# A nanobody against a Methylobacter DUF6916 protein

L59 stood out on the target, a DUF6916 domain-containing protein from Methylobacter: this loop leucine offered a nanobody both a greasy side chain and a backbone to hydrogen-bond with. Beside it lay the acidic D57, and the site continued over P81 and L94, both in strands, to I82, L83 and P87 in a loop.

Target sequence: MNLSLEQASPLVGTNFTIHTQAGLIDLQLIDVAELPRRNIPEQFRTPLSLVFTGPPDILLLQDIYLVEHAELGQHQWLMGPILSINPGVNDNKLYYEIMFA

Starting nanobody: QVQLQESGGGLVQAGGSLRLSCAASGNDFRPWYMGWYRQAPGKERELVAGIITNGQTNYADSVKGRFTISRDNAKNTVYLQMNSLKPEDTAVYYCAVKATPPGVVPKLYDYWGQGTQVTVSS

Predicted structure:
């Protein structure tokens, strides 16, 4: 699925379910943004970033996951952990990104 | 059983440089996050810098532009290059590691070093 900004933006605040060997893990979508095109040829889309938060003691390493959402169905997407851009804020969460390019 | 060994601390004049190292060793663990925290007398421990396996870094505002974090994934070692040191940087610096054991579901564990003293004199 080639998800658009318009399709993803209404889903901020909702949960996405990640299927893992250890069971189902819910992540909350907290941000949707198009990223700068920096030297991207015109025939390629503007990159879209979805940022999620999850439990602080469960680490999902970068991999392709079966991701489920009530409005989008099931999809296999590449997702990896990232650092929070606000390192002085201790919100006791881990952060993840899915990027569509 | 995980062991963290910090090194590179000491006494330095203001404007000087130090390089801290922390080597993580142990059976059956995979460091994801490696970083440095510091604690001055009478203050709370605060983040200095962190780095994850993909090379992404973060820094406290007070050290941006002066300190550089890096890691060697093959050696499970994190480094902190500390330039343009100020008396305010005086603290005990602690290595911090977040890691998962191999073959275990995705549970994340925290590990801390014993600390190394950095003293910056004016």
């Amino acid at each position: 699925m080639n998800l658009s900004l318009e399709q993803a933006s209404p889903l901020v605040g909702t949960n996405f379910t990640i299927h893992t060997q250890a069971g189902l893990i819910d992540l909350q979508l907290i941000d949707v943004a198009e990223l700068p095109r920096r030297n991207i040829p015109e025939q390629f889309r503007t990159p879209l970033s979805l940022v999620f938060t999850g439990p602080p003691d469960i680490l999902l390493l970068q991999d392709i996951y079966l991701v489920e959402h009530a409005e989008l169905g099931q999809h296999q997407w590449l997702m990896g952990p990232i650092l929070s851009i606000n390192p002085g804020v201790n919100d006791n969460k881990l952060y993840y990104e899915i990027m569509f390019a | 059983q995980v062991q963290l060994q910090e090194s590179g601390g000491g006494l330095v004049q203001a404007g000087g440089s130090l390089r801290l190292s922390c080597a993580a060793s142990g059976n059956d663990f995979r460091p994801w996050y490696m970083g440095w925290y510091r604690q001055a007398p009478g203050k709370e421990r605060e983040l200095v810098a962190g780095i994850i396996t993909n090379g992404q870094t973060n820094y406290a505002d007070s050290v941006k532009g002066r300190f550089t974090i890096s890691r060697d994934n093959a050696k499970n070692t994190v480094y902190l290059q500390m330039n343009s040191l100020k008396p305010e940087d005086t603290a005990v610096y602690y290595c911090a590691v977040k890691a998962t054991p191999p073959g275990v579901v995705p549970k994340l564990y925290d590990y801390w070093g014993q600390g190394t003293q950095v003293t910056v004199s004016s």

All structures and binding changes here came from computation, with nothing measured in the lab. Numbering is sequential along each chain, not an antibody scheme. Every swap was in the binder, and each mutant was built on and compared with the working design, meaning the best so far.

## CDR2 and CDR3 across the site

The first mutant combined G to A at position 50 with L to I at 108. G50 had grazed the target's L83, while L108 lay against its D57, L59 and L94 and made a backbone hydrogen bond with D57. The modeled complex suggested essentially unchanged binding, so the working design stayed. These contacts survived, as suits conservative swaps, and the binder's V104 picked up the target's A22.

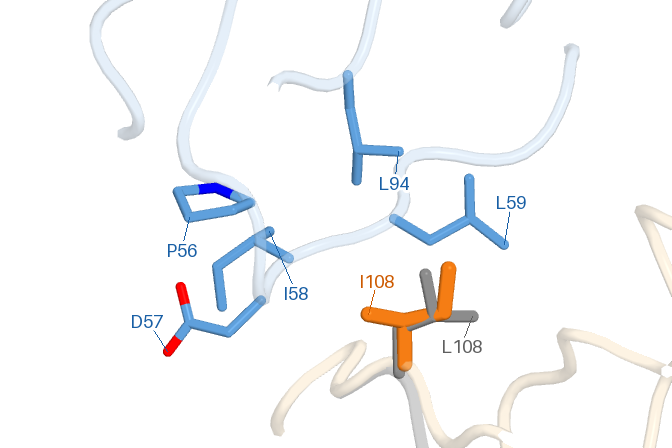
L to I at 108 near target D57, L59 and L94, with the old side chain gray, the new one orange and target residues blue. Here and below, any dashes link polar atoms that lie close in one sampled model; the text follows the consensus of the predictions, so the two can differ.

Next came N to L at 58 and T to M at 100. N58 had rested on the target's L83 and P87, and T100 on its L59. This variant was predicted to be a worse binder. No reliable pose emerged to explain why.

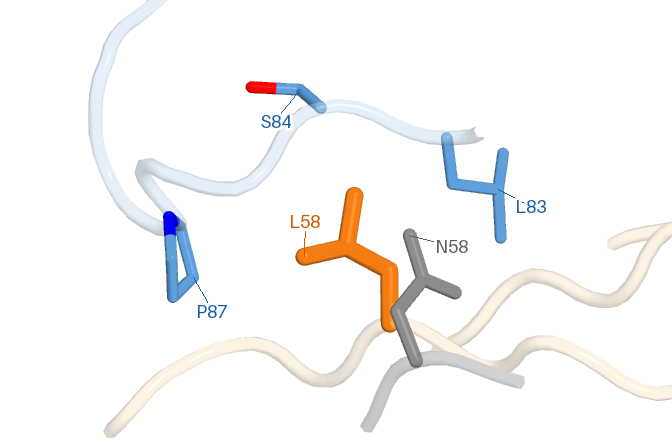
N to L at 58, beside target L83 and P87.

## CDR1 over the target's L59, P81 and L94

W to S at 32 was paired with N to M at 58. The tryptophan had spanned the target's L59, P81 and L94, and the asparagine had met L83 and P87. One would expect this mutant to bind far more weakly. Its placement was uncertain, but serine could hardly cover what an indole ring had.

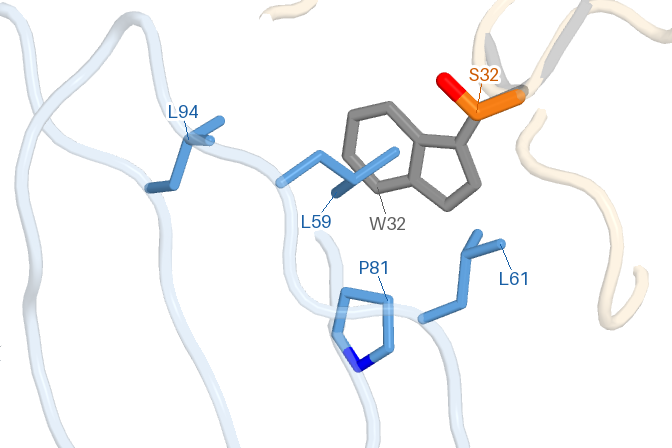
W to S at 32, overlaid near target L59, P81 and L94.

Another mutant took R to P at 30, where arginine had brushed the target's L61, and W to Y at 32, over that same hydrophobic patch. With these swaps, predicted affinity fell sharply. There was no trustworthy pose; proline may have distorted CDR1, or the smaller ring may have fitted poorly.

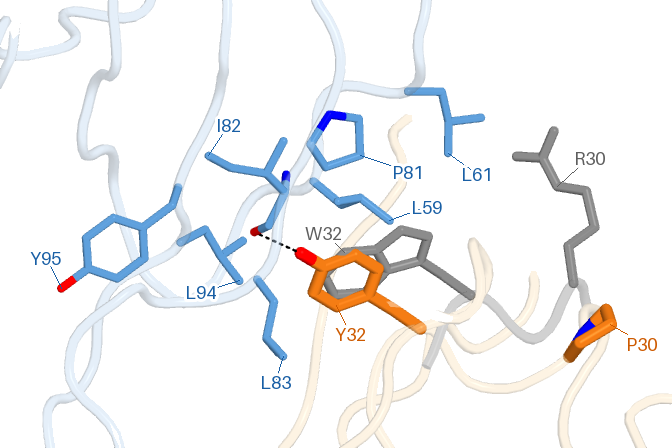
W to Y at 32 and R to P at 30, with target L59, L61, P81 and L94.

W to Y at 32 returned alongside T to L at 100, both at residues touching the target's L59. The pair weakened modeled binding. Y32 kept the target's L59 and P81 but lost L94, while L100 reached L61 as well as L59. Tryptophan's longer reach plausibly mattered.

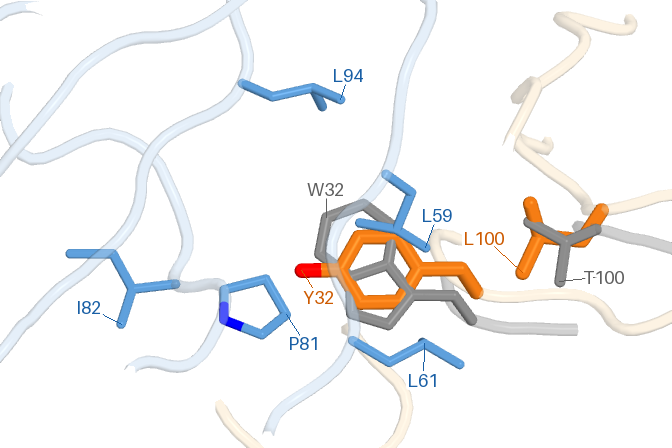
W to Y at 32 and T to L at 100, with target L59, L61, P81 and L94.

## The D57 edge and the L83 loop of the target

K to R at 107 went with L to S at 108. The lysine had only skimmed the target's D57, while the leucine sat against D57, L59 and L94. The model suggested much looser binding and offered no dependable pose. Lost hydrophobic bulk at 108 was a likely cause.

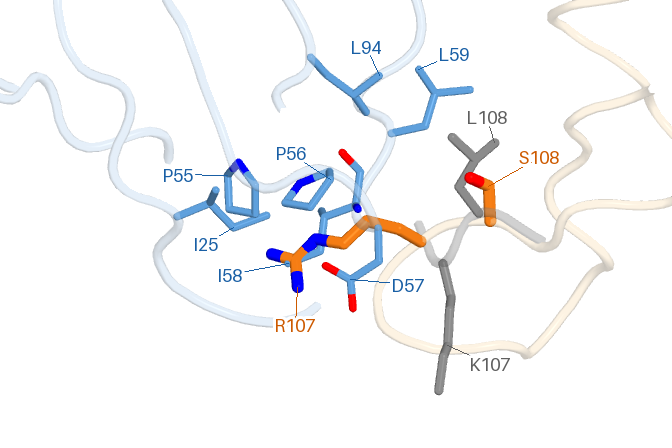
L to S at 108 and K to R at 107, overlaid near target D57, L59 and L94.

N to I at 58, facing the target's L83 and P87, was combined with L to I at 108, facing its D57, L59 and L94. The variant came out as a poorer predicted binder, without a settled pose. Since I108 had been tolerated earlier, suspicion fell on position 58.

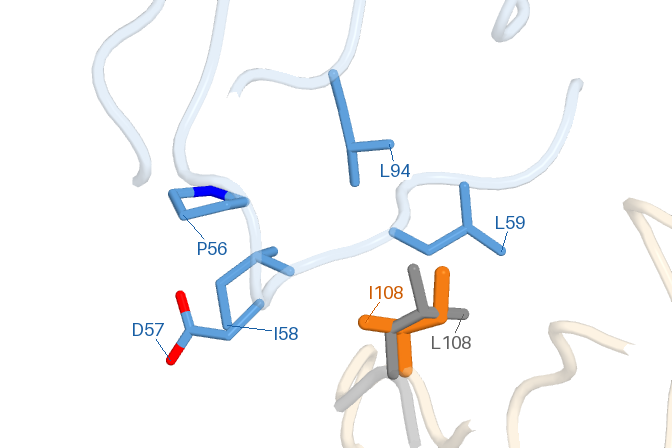
L to I at 108, near target D57, L59 and L94.

Then came I to L at 52 and T to N at 100, replacing residues that leaned on the target's I82 and L83, and on its L59, respectively. Much weaker binding was expected. No pose was credible, though an amide would seem a poor partner for a leucine.

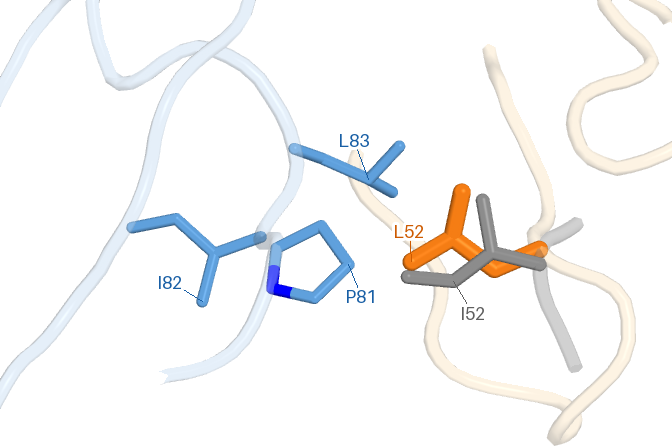
I to L at 52, with target P81, I82 and L83.

W to S at 32 reappeared with N to D at 54. The indole had covered the target's L59, P81 and L94, whereas N54 just grazed P81. Computed affinity dropped steeply. The pose was unresolved, but removing the indole was again the obvious suspect.

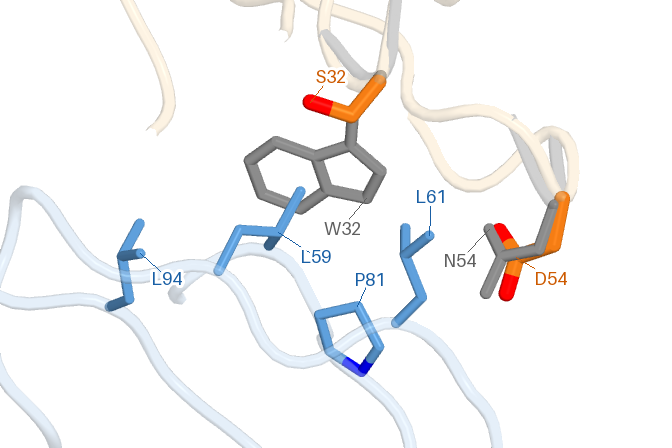
W to S at 32 and N to D at 54, overlaid near target L59, P81 and L94.

N to T at 58 and L to Y at 108 altered opposite ends of the interface, by the target's P87 and D57 respectively. They weakened predicted binding. The nanobody docked differently: T58 met the target's P41 and F44 and hydrogen-bonded to Q43, while Y108 lay against L35, P36 and R38, hydrogen-bonding to the latter two. Perhaps tyrosine was too large for the original niche.

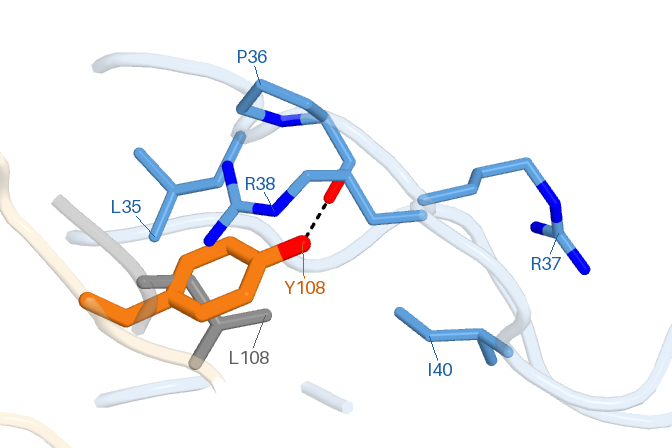
L to Y at 108, with the binders superimposed near target L35, P36 and R38.

W to F at 32, on the target's L59, P81 and L94, came with G to M at 50, which had lightly touched its L83. Modeling suggested far looser binding, with no clear placement. Phenylalanine may have covered too little, or methionine may have crowded the glycine's space.

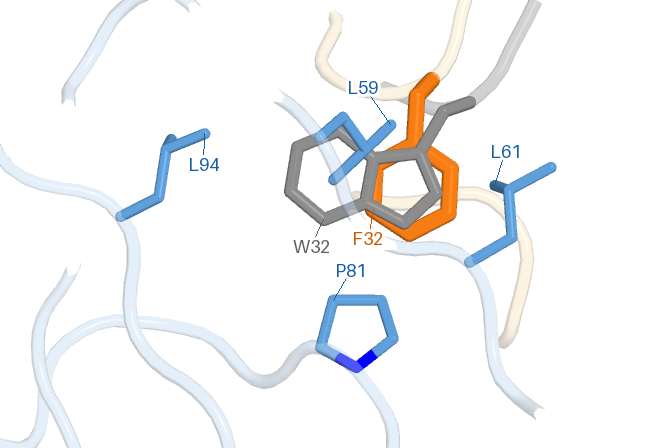
W to F at 32, with target L59, P81 and L94.

Y to R at 59 changed a binder residue that skimmed the target's P87, and L to M at 108 changed the one against its D57, L59 and L94. This mutant was a worse binder by prediction. Without a convincing pose, the cause stayed open.

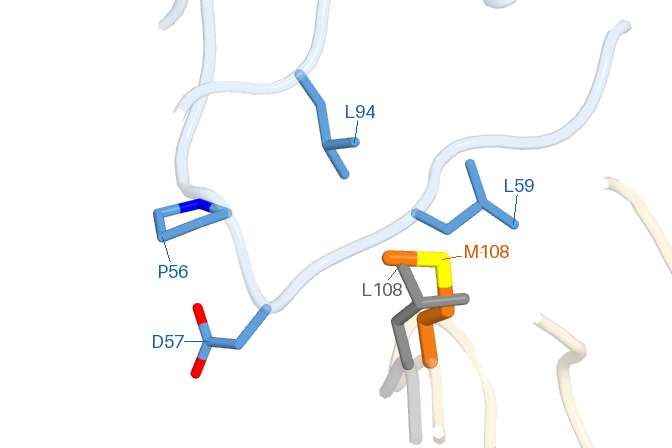
L to M at 108, near target D57, L59 and L94.

N to D at 58 was paired with T to V at 100. The asparagine had contacted the target's L83 and P87, and the threonine its L59. One would expect this mutant to bind more tightly, and it became the working design. D58 kept only the P87 contact, and V100 stayed on L59. Valine trades threonine's hydroxyl for a methyl, which should suit a leucine neighbor, although neither swap was tested alone.

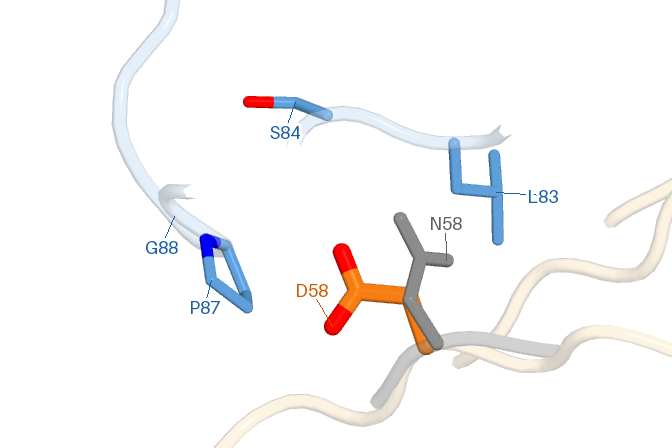
N to D at 58, with target L83, P87 and G88.

## CDR3 and CDR1 around the target's L59 loop

On that background came P to V at 106 and K to L at 107. P106 had nestled against the target's I58 and L59, bonding backbone to backbone with L59, and K107 by then formed a salt bridge with D57. Predicted affinity fell a long way. The backbone bond survived, but the packing at 106 and the salt bridge vanished, and the binder's V104 left the target's Q21. Proline's shape and the positive charge could both have mattered.

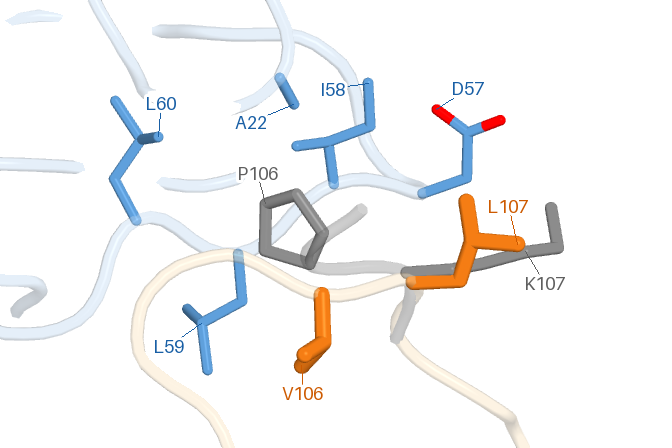
P to V at 106 and K to L at 107, with target D57, I58 and L59.

R to E at 30 and V to Y at 100 replaced a glancing contact with the target's L61 and a firmer one with its L59. The swaps weakened computed binding. E30 made no lasting contact, while Y100 touched both leucines. As with L100, extra reach brought no evident benefit.

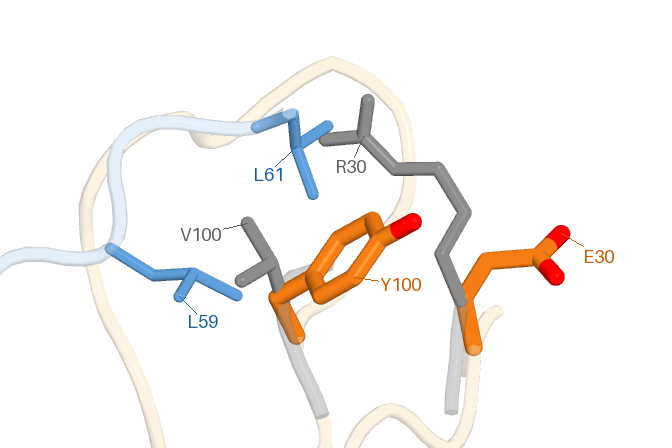
V to Y at 100 and R to E at 30, with target L59 and L61.

V to K at 105 accompanied L to T at 108. The valine had brushed the target's A22 and I58, and the leucine still lay on its D57, L59 and L94. The model pointed to much looser binding and gave no firm pose. Both swaps put polar groups near greasy surface, a plausible cost.

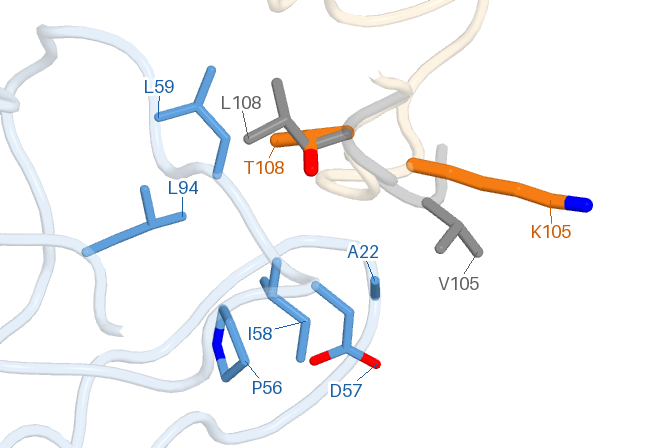
L to T at 108 and V to K at 105, with target A22, I58, L59 and L94.

I to V at 52 shortened the residue on the target's I82 and L83, while L to N at 108 changed the one on its D57, L59 and L94. The variant was predicted to be a far worse binder. V52 lost the target's I82, and W32 lost L94. N108 kept the leucine's contacts and added a hydrogen bond to the target's P56 backbone, while the binder's L47 and V100 gained P87 and L61. Those additions apparently could not offset the poorer hydrophobic fit.

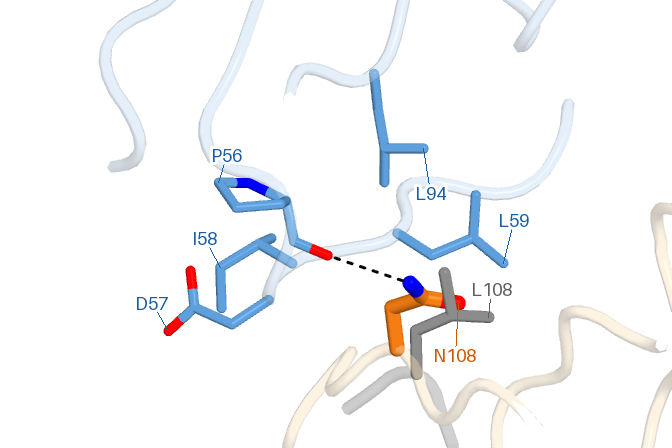
L to N at 108, with target P56, D57, L59 and L94.

P to F at 31 was joined by K to R at 107. The proline had no persistent target contact, and the lysine paired with the target's D57. Tighter binding was expected, and both swaps were carried forward. F31 stayed off the target and R107 kept the salt bridge, so the contacts did not explain the gain. Arginine may have held the carboxylate better, or F31 may have reshaped CDR1.

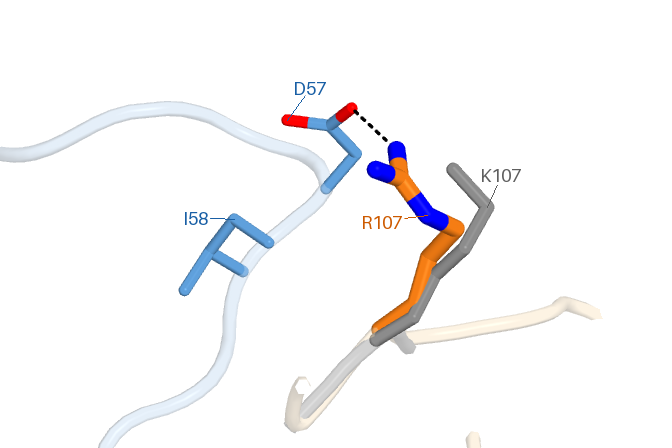
K to R at 107, with target D57 and I58.

## The whole interface

That mutant was the best overall, carrying F31, D58, V100 and R107. It was predicted to bind far better than the start, with moderate confidence in the modeled interface.

Final nanobody: QVQLQESGGGLVQAGGSLRLSCAASGNDFRFWYMGWYRQAPGKERELVAGIITNGQTDYADSVKGRFTISRDNAKNTVYLQMNSLKPEDTAVYYCAVKAVPPGVVPRLYDYWGQGTQVTVSS

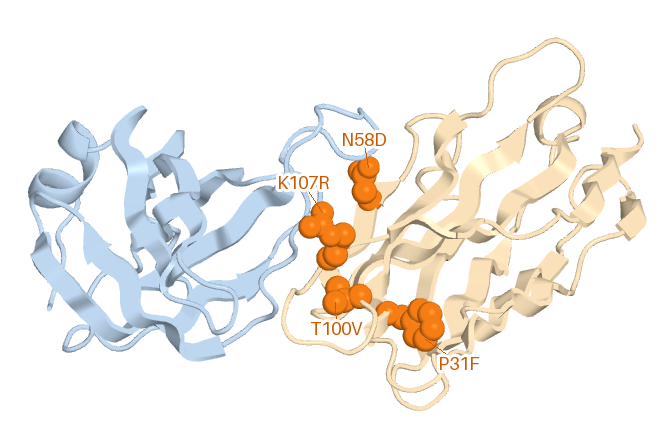
The final complex, with the target pale blue, the binder pale orange and side chains changed from the start as orange spheres.

Since swaps always came in pairs, single-position preferences remained inferences. The predictions favored enclosing the target's L59 with the binder's W32, a compact V100, P106 and L108, with isoleucine apparently tolerated at 108. They favored backbone hydrogen bonds from 106 and 108 to the target's L59 and D57, and a positive side chain at 107 for D57. The binder's Y33, I52 and Q56 held the target's L83, with Q56 bonding to its backbone, and aspartate fared best at binder position 58.

The predictions argued against smaller residues at 32, polar or aromatic ones at 108, anything larger than valine at 100, hydrophobic ones at 58, and replacing I52 or P106.